Designing a minibinder against an Nmd3 N-terminal domain-containing protein

Target, an Nmd3 N-terminal domain-containing protein: MKTAIVARRHYDTASSKKSVDTETDSYLAKGAPGKMVCHGCHAISTGKRWYQDEAVYAKLLKAGTVKEIFCPACEKIRDGYPSGQVTLKGPFLAEHQDEILHIITNEEKRARERNPLHRIMGLREENGQLELTTTDEKLAQRIGRELHKACGGTVAYGWSHDNKFLRVQWER

Starting binder: QNFFNFSGSGDKDYQRYRVELAFYSIKIKRNQRLLREGFSEFSKEELEKMLKKDRRKYAYYQKKLDEYLKKNGQ

Predicted starting complex, target first:
Amino acid sequence: MKTAIVARRHYDTASSKKSVDTETDSYLAKGAPGKMVCHGCHAISTGKRWYQDEAVYAKLLKAGTVKEIFCPACEKIRDGYPSGQVTLKGPFLAEHQDEILHIITNEEKRARERNPLHRIMGLREENGQLELTTTDEKLAQRIGRELHKACGGTVAYGWSHDNKFLRVQWER
Amino acid sequence: QNFFNFSGSGDKDYQRYRVELAFYSIKIKRNQRLLREGFSEFSKEELEKMLKKDRRKYAYYQKKLDEYLKKNGQ
Repeated sequence: MKTAIVARRHYDTASSKKSVDTETDSYLAKGAPGKMVCHGCHAISTGKRWYQDEAVYAKLLKAGTVKEIFCPACEKIRDGYPSGQVTLKGPFLAEHQDEILHIITNEEKRARERNPLHRIMGLREENGQLELTTTDEKLAQRIGRELHKACGGTVAYGWSHDNKFLRVQWER
Repeated sequence: QNFFNFSGSGDKDYQRYRVELAFYSIKIKRNQRLLREGFSEFSKEELEKMLKKDRRKYAYYQKKLDEYLKKNGQ
């Protein structure tokens, strides 16, 4: 691929590219040094990444050697700050809603096993459409991909220029 | 999450402006909270710089939305 940034070139303002920098967005924080645990979801930070292990969480808490914080995903959920959104619509959705919901929840489960910060924040039905939000844009992308793979239909992707936010629209 | 409601799949410019306004609204609220708490990985100066930028961007997209609505009879 010639440009990794190409996924965002649908947007037309040069000033918006300067605003994506992690130094200017507190949700794209540079990461905390040292060992931390999330008291919301019990994820554990090693400084560069987060992982889930309840036994290790309990041990670290008893030892008193870690800071308790909210991880980035729990903060996004608290603030209503999504990084992804998936909209589902069409007559196939109405006829196969249970199967589609299973695909969605199964993909979140798989994503959380790889990275506990990849979570669905909310899911609602309105006017025969399903809308869900995610804490990470890659989860939204994978949900759209898995829906297309399992159920066909059409998938459209739209990235925000100023913010790390992916919209996915699946229709059948 | 009303400001992220895209059930009306209409005009892309309208949806874009609404989305960006929503994000900058949330960023302003969060950074104001971080300033009040005084306990974050960002300094007061960094948070104030972020707020200044976020408010400028909010105003920009609000202007774009107002212009769009005026042009479309609203």

All structures and changes in binding here are computer predictions, not laboratory measurements.

1. What does p.Glu20Thr/p.Phe23Val do in the binder's first helix? Prediction: The mutant is a poorer predicted binder and is dropped. Binder Phe23 rests against target Tyr81, Pro82, Asn163 and Phe165, whereas the smaller valine finds no lasting partner. Threonine gives up the glutamate's hydrogen bonds to target Ser160 and Asn163, and the binder shifts. Either loss could be responsible.

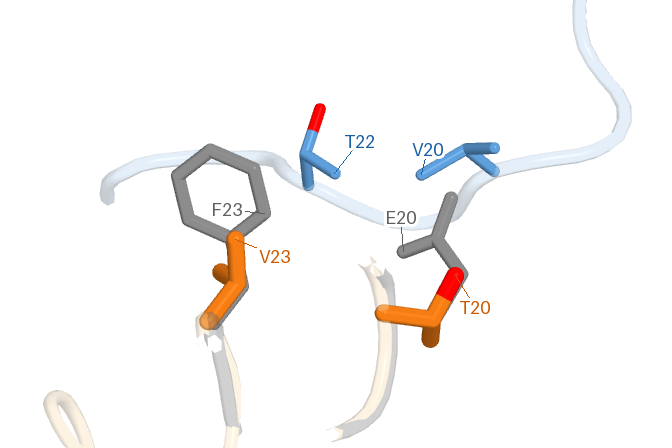
The p.Glu20Thr/p.Phe23Val substitutions near target Val20 and Thr22, with old side chains gray (overlaid on the new pose), new ones orange and target residues blue. Dashes in these pictures mark polar contacts in a single prediction; the text goes by what most predictions agree on, which may be fewer bonds.

2. How does the loop substitution p.Glu41Gln fare? Prediction: It is predicted to be beneficial, and this mutant becomes the parent sequence. Glutamate only grazes target residues 29 to 32. With the binder repositioned, glutamine hydrogen-bonds to the backbone of target Tyr27 and lies against Ala29, Met36, Ile69 and Pro72. This largely nonpolar patch probably accepts a neutral amide more readily than a negative charge.

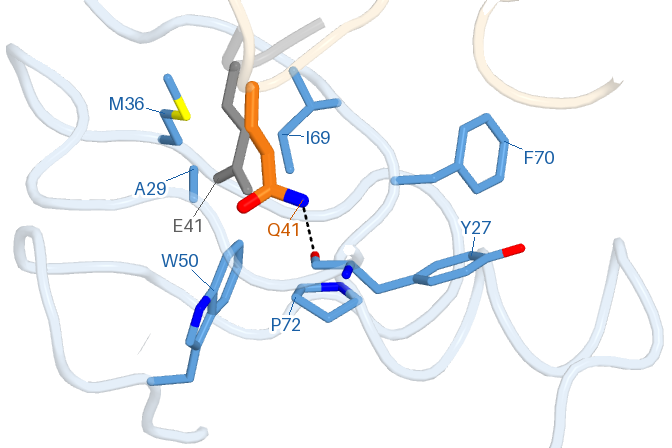
An overlay of p.Glu41Gln with target Tyr27, Ala29, Met36, Ile69 and Pro72.

3. What follows from p.Glu20Asp/p.Leu34Gly/p.Phe39Tyr/p.Gln41Arg? Prediction: The set is predicted to be roughly neutral, so the parent sequence stays. Binder Tyr39 engages target His39 and residues 68 to 70, where phenylalanine made only slight contact. Binder Arg41 keeps much of glutamine's patch and adds a salt bridge to target Glu75. Losses may offset these gains: the shorter binder Asp20 misses target Ser160, and two salt bridges elsewhere disappear as the binder moves.

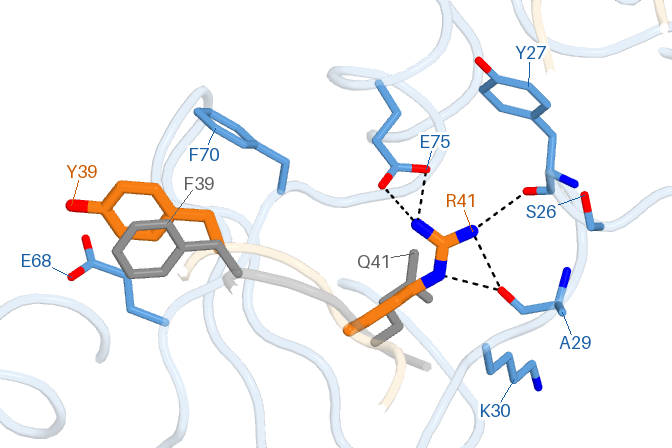
Substitutions p.Phe39Tyr/p.Gln41Arg beside target Tyr27, Ala29, Glu68, Phe70 and Glu75.

4. What is the effect of p.Arg16Glu/p.Phe39Leu? Prediction: The pair is predicted to boost binding and joins the parent sequence. In the binder's first helix, Arg16 has no steady partner, while Glu16 touches target His161 and forms a salt bridge with Arg167. Leucine, like phenylalanine, just brushes target Glu68 and Ile69. Charge pairing is a plausible cause, though it is not tested alone and the binder's N-terminus also gains contacts.

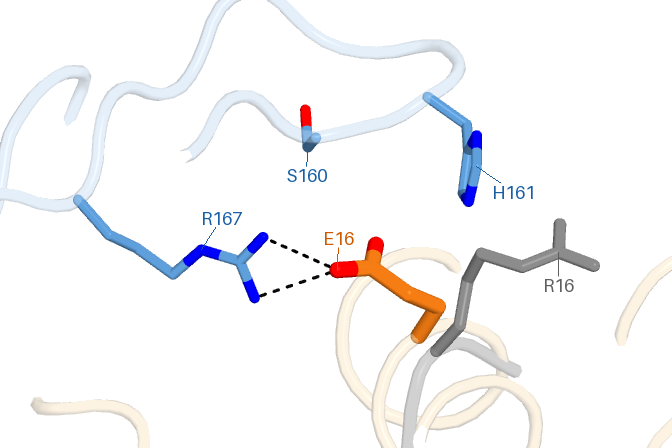
Substitution p.Arg16Glu with target Ser160, His161 and Arg167.

5. What about p.Phe6Val/p.Ser40Asn/p.Gln41Phe/p.Phe42Asp, all in loops? Prediction: This mutant is less likely to bind, by the model, and is set aside. The binder loses the Phe6 ring against target Phe165 and Arg167, the Phe42 ring against target Leu28 and Ala29, and a backbone hydrogen bond from Ser40 to target Lys67. Binder Phe41 occupies the nonpolar patch but apparently cannot compensate.

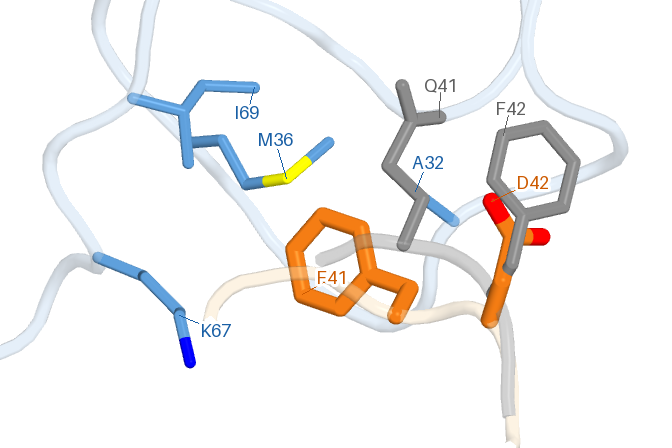
An overlay of p.Gln41Phe/p.Phe42Asp with target Ala32, Met36, Lys67 and Ile69.

6. How does p.Glu16Tyr/p.Phe23Met compare? Prediction: It is predicted to be deleterious and is not kept. Tyrosine still touches target His161 but has no charge to pair with Arg167. Methionine retains phenylalanine's partners except target Pro82. The missing salt bridge seems the likelier cause.

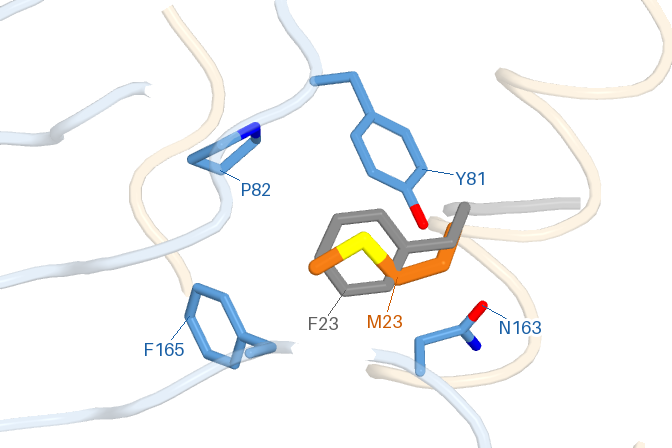
Substitution p.Phe23Met among target Tyr81, Pro82, Asn163 and Phe165.

7. What happens with p.Glu16Arg/p.Phe42Tyr? Prediction: The mutant is a far poorer predicted binder, and the parent sequence stands. Binder Arg16 hydrogen-bonds to target His161 but forfeits the salt bridge to Arg167. Binder Tyr42 trades packing against target Leu28 and Ala29 for hydrogen bonds to the backbone of Asp25 and Leu28. The binder shifts and sheds N-terminal contacts, so the losses appear to outweigh the new bonds.

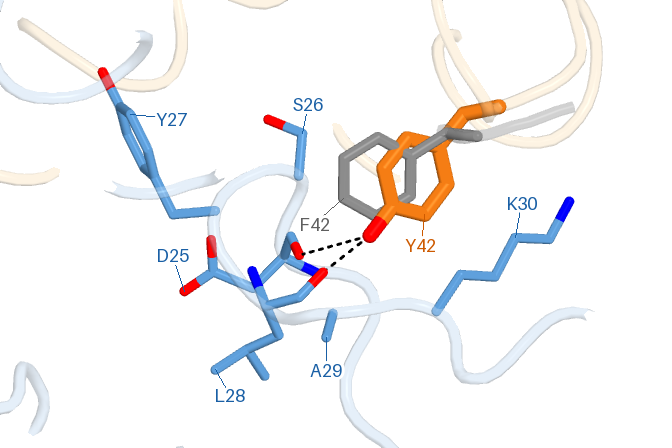
Substitution p.Phe42Tyr alongside target Asp25 to Lys30.

8. What does p.Glu16Arg/p.Tyr24Glu/p.Arg33Leu/p.Leu34Arg do to the first helix? Prediction: It is predicted to diminish binding greatly and is discarded. Binder Arg16 pairs with target Asp162, replacing the bridge to Arg167. Binder Glu24 loses tyrosine's packing against target Asp162 and Asn163. Binder Leu33 cannot bridge to target Glu75 or Asp79, although binder Arg34 picks up the former. The new salt bridges seem a poor exchange, but no single substitution can be blamed.

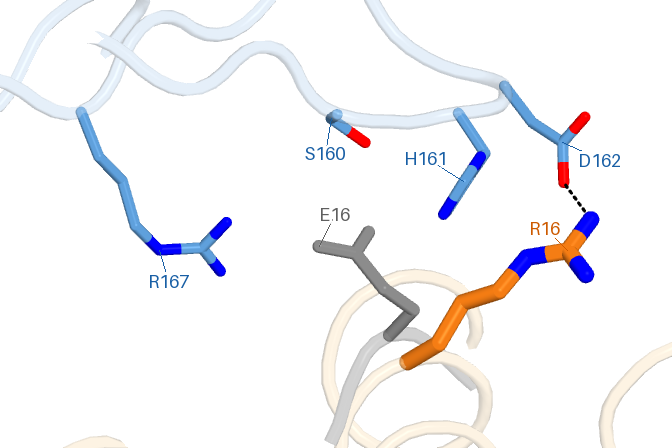
Substitution p.Glu16Arg near target Ser160, His161, Asp162 and Arg167.

9. What does p.Phe23Met do alone? Prediction: It is predicted to be about neutral, leaving the parent sequence unchanged. Methionine reaches the same target residues as phenylalanine: Tyr81, Pro82, Asn163 and Phe165. A long, flexible nonpolar chain can apparently replace the ring, which points to p.Glu16Tyr as the liability in mutant 6.

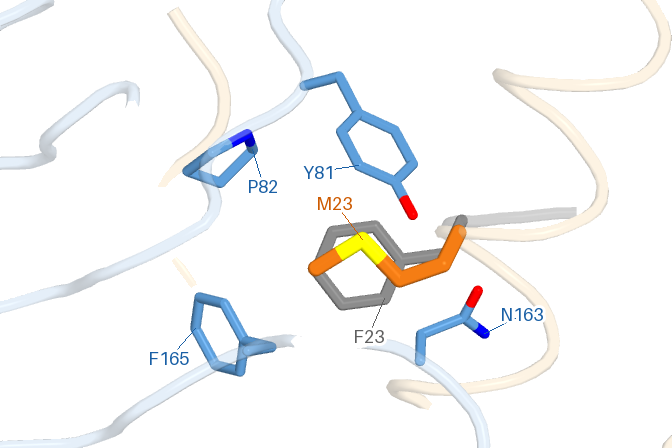
The single substitution p.Phe23Met with target Tyr81, Pro82, Asn163 and Phe165.

10. How does p.Val19Phe/p.Glu20His/p.Phe23Met/p.Phe42His fare? Prediction: It is a better predicted binder and becomes the parent sequence. Binder Phe19 reaches target Asn163 and Phe165, which valine does not in the previous parent sequence, while binder Met23 keeps only target Tyr81. Binder His20 preserves hydrogen bonds to target His161 and Asn163 without placing a negative charge beside Asp162. Binder His42 adds a hydrogen bond to the backbone of target Tyr27. Packing, reduced repulsion and the new bond may all contribute.

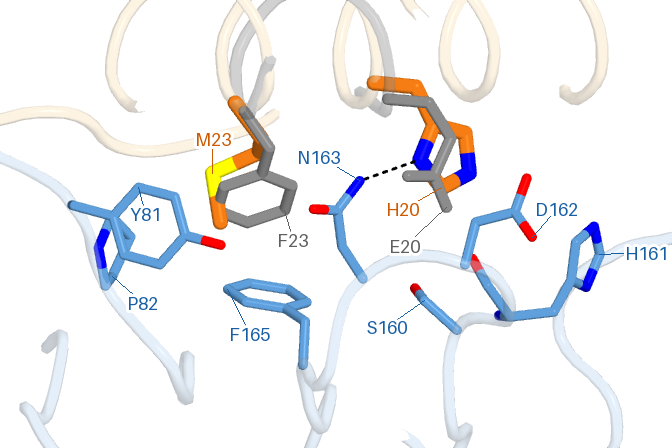
Substitutions p.Glu20His/p.Phe23Met beside target Tyr81, His161, Asp162, Asn163 and Phe165.

11. What comes of p.Asn2Leu/p.Glu46His? Prediction: The pair is predicted to diminish binding and is left out. Binder Asn2 hydrogen-bonds to the backbone of target Gly80, which leucine's side chain cannot do. In the binder's second helix, His46 loses glutamate's faint contact with target residues 28 to 30. Binder Gln41 also lets go of target Ser45 and Trp50, so part of the cost may be indirect.

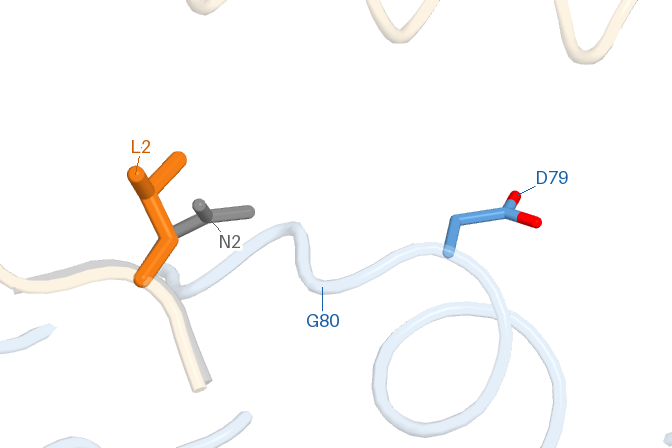
Substitution p.Asn2Leu next to target Asp79 and Gly80.

12. What about p.Glu16Arg/p.His20Glu/p.Leu39Phe/p.Gln41Glu, all returns to starting residues? Prediction: By the model, this mutant is much less likely to bind, and it is dropped. The salt bridge to target Arg167 vanishes, and binder Glu20 again brings like charge near target Asp162. Binder Glu41 leaves target Met36, Trp50 and Ile69 to sit by Ala29 and Lys30, consistent with that patch disfavoring an acid.

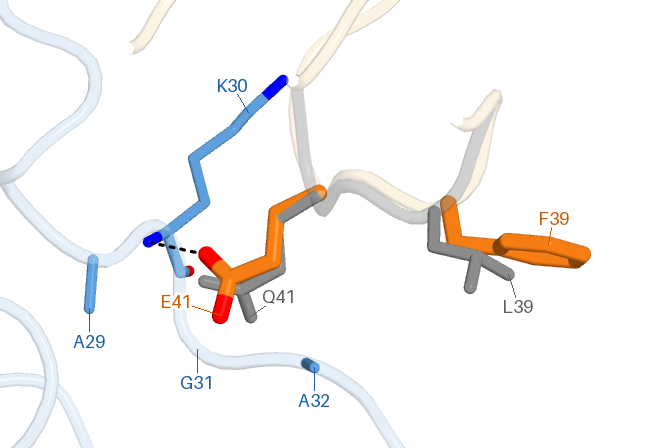
An overlay of p.Leu39Phe/p.Gln41Glu with target Ala29 to Ala32.

13. What is the effect of p.Phe19Val/p.Arg33Trp? Prediction: It is predicted to be strongly deleterious and is not carried forward. The substitutions remove a ring lying against target Asn163 and Phe165 and a charge paired with target Asp79. The mutant cannot be placed reliably on the target, so there are no new contacts to explain the size of the drop.

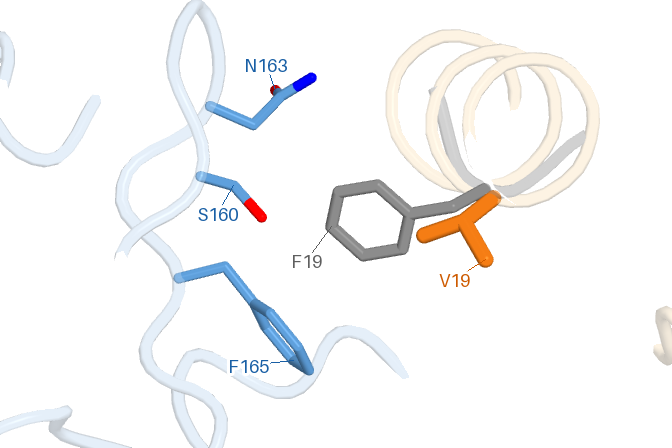
Substitution p.Phe19Val, laid onto the parent sequence's pose, with target Ser160, Asn163 and Phe165.

14. How does p.His42Arg/p.Glu46Asp compare? Prediction: The mutant is a much poorer predicted binder, so the parent sequence remains. Binder Arg42 bonds to the target backbone at Ser26 and Leu28 instead of Tyr27, and binder Asp46 makes no lasting contact. The binder moves, and its Gln41 loses target Ser45 and Trp50. The long arginine may pull its loop out of place, though it is not tested alone.

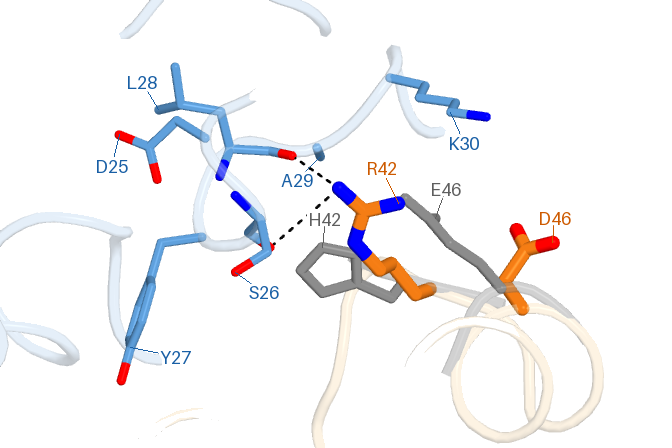
Substitutions p.His42Arg/p.Glu46Asp near target Asp25 to Lys30.

15. What follows from p.Glu16Gln/p.His20Glu/p.Met23Ile/p.Gln41Gly? Prediction: The set is predicted to diminish binding sharply and is rejected. No trustworthy arrangement of the complex emerges, so only the old contacts offer clues. Glutamine cannot form the salt bridge to target Arg167, glutamate may repel target Asp162, isoleucine changes the shape facing target Tyr81, and glycine has no side chain for the nonpolar patch.

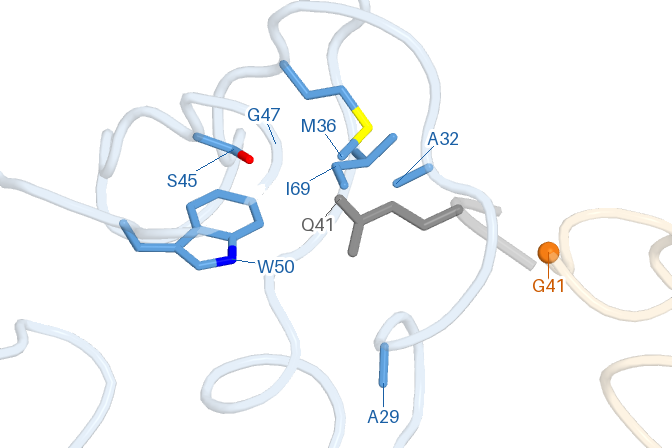
Substitution p.Gln41Gly with target Ala29, Ala32, Met36, Ser45, Trp50 and Ile69.

The best design overall is mutant 10, a far better predicted binder than the start, with a confidently modelled interface. It carries p.Arg16Glu/p.Val19Phe/p.Glu20His/p.Phe23Met/p.Phe39Leu/p.Glu41Gln/p.Phe42His.

Final binder: QNFFNFSGSGDKDYQEYRFHLAMYSIKIKRNQRLLREGLSQHSKEELEKMLKKDRRKYAYYQKKLDEYLKKNGQ

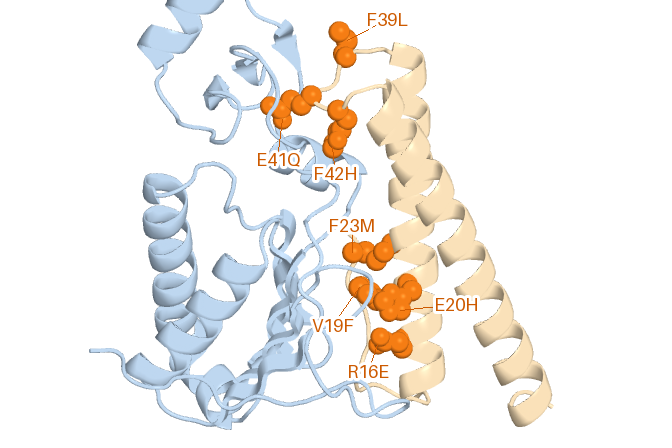
The final complex, with the target pale blue, the binder pale orange and side chains that differ from the start as orange spheres.

What does this target want from a binder? In the binder's first helix, the predictions favor an acid at 16 facing target Arg167, an aromatic ring at 19 against target Phe165, an uncharged hydrogen-bonding residue at 20 near target Asp162, and phenylalanine or methionine at 23 on target Tyr81. Binder Arg30 and Arg33 meet target Glu75 and Asp79. In the following loop, they favor glutamine at 41 in the target's Met36, Trp50 and Ile69 patch, with histidine at 42 bonding to the target backbone. Binder Asn2, Phe3, Phe4 and Phe6 extend the interface, as do Lys57 and Tyr61, which meet target Asp162.

The predictions disfavor an acid at binder position 41, and mutants that lose the acid at 16, shrink the side chains at 6, 19 or 23, or replace Asn2 or Arg33 with nonpolar residues. Only p.Glu41Gln and p.Phe23Met are tested alone, so the other preferences are inferred from combinations.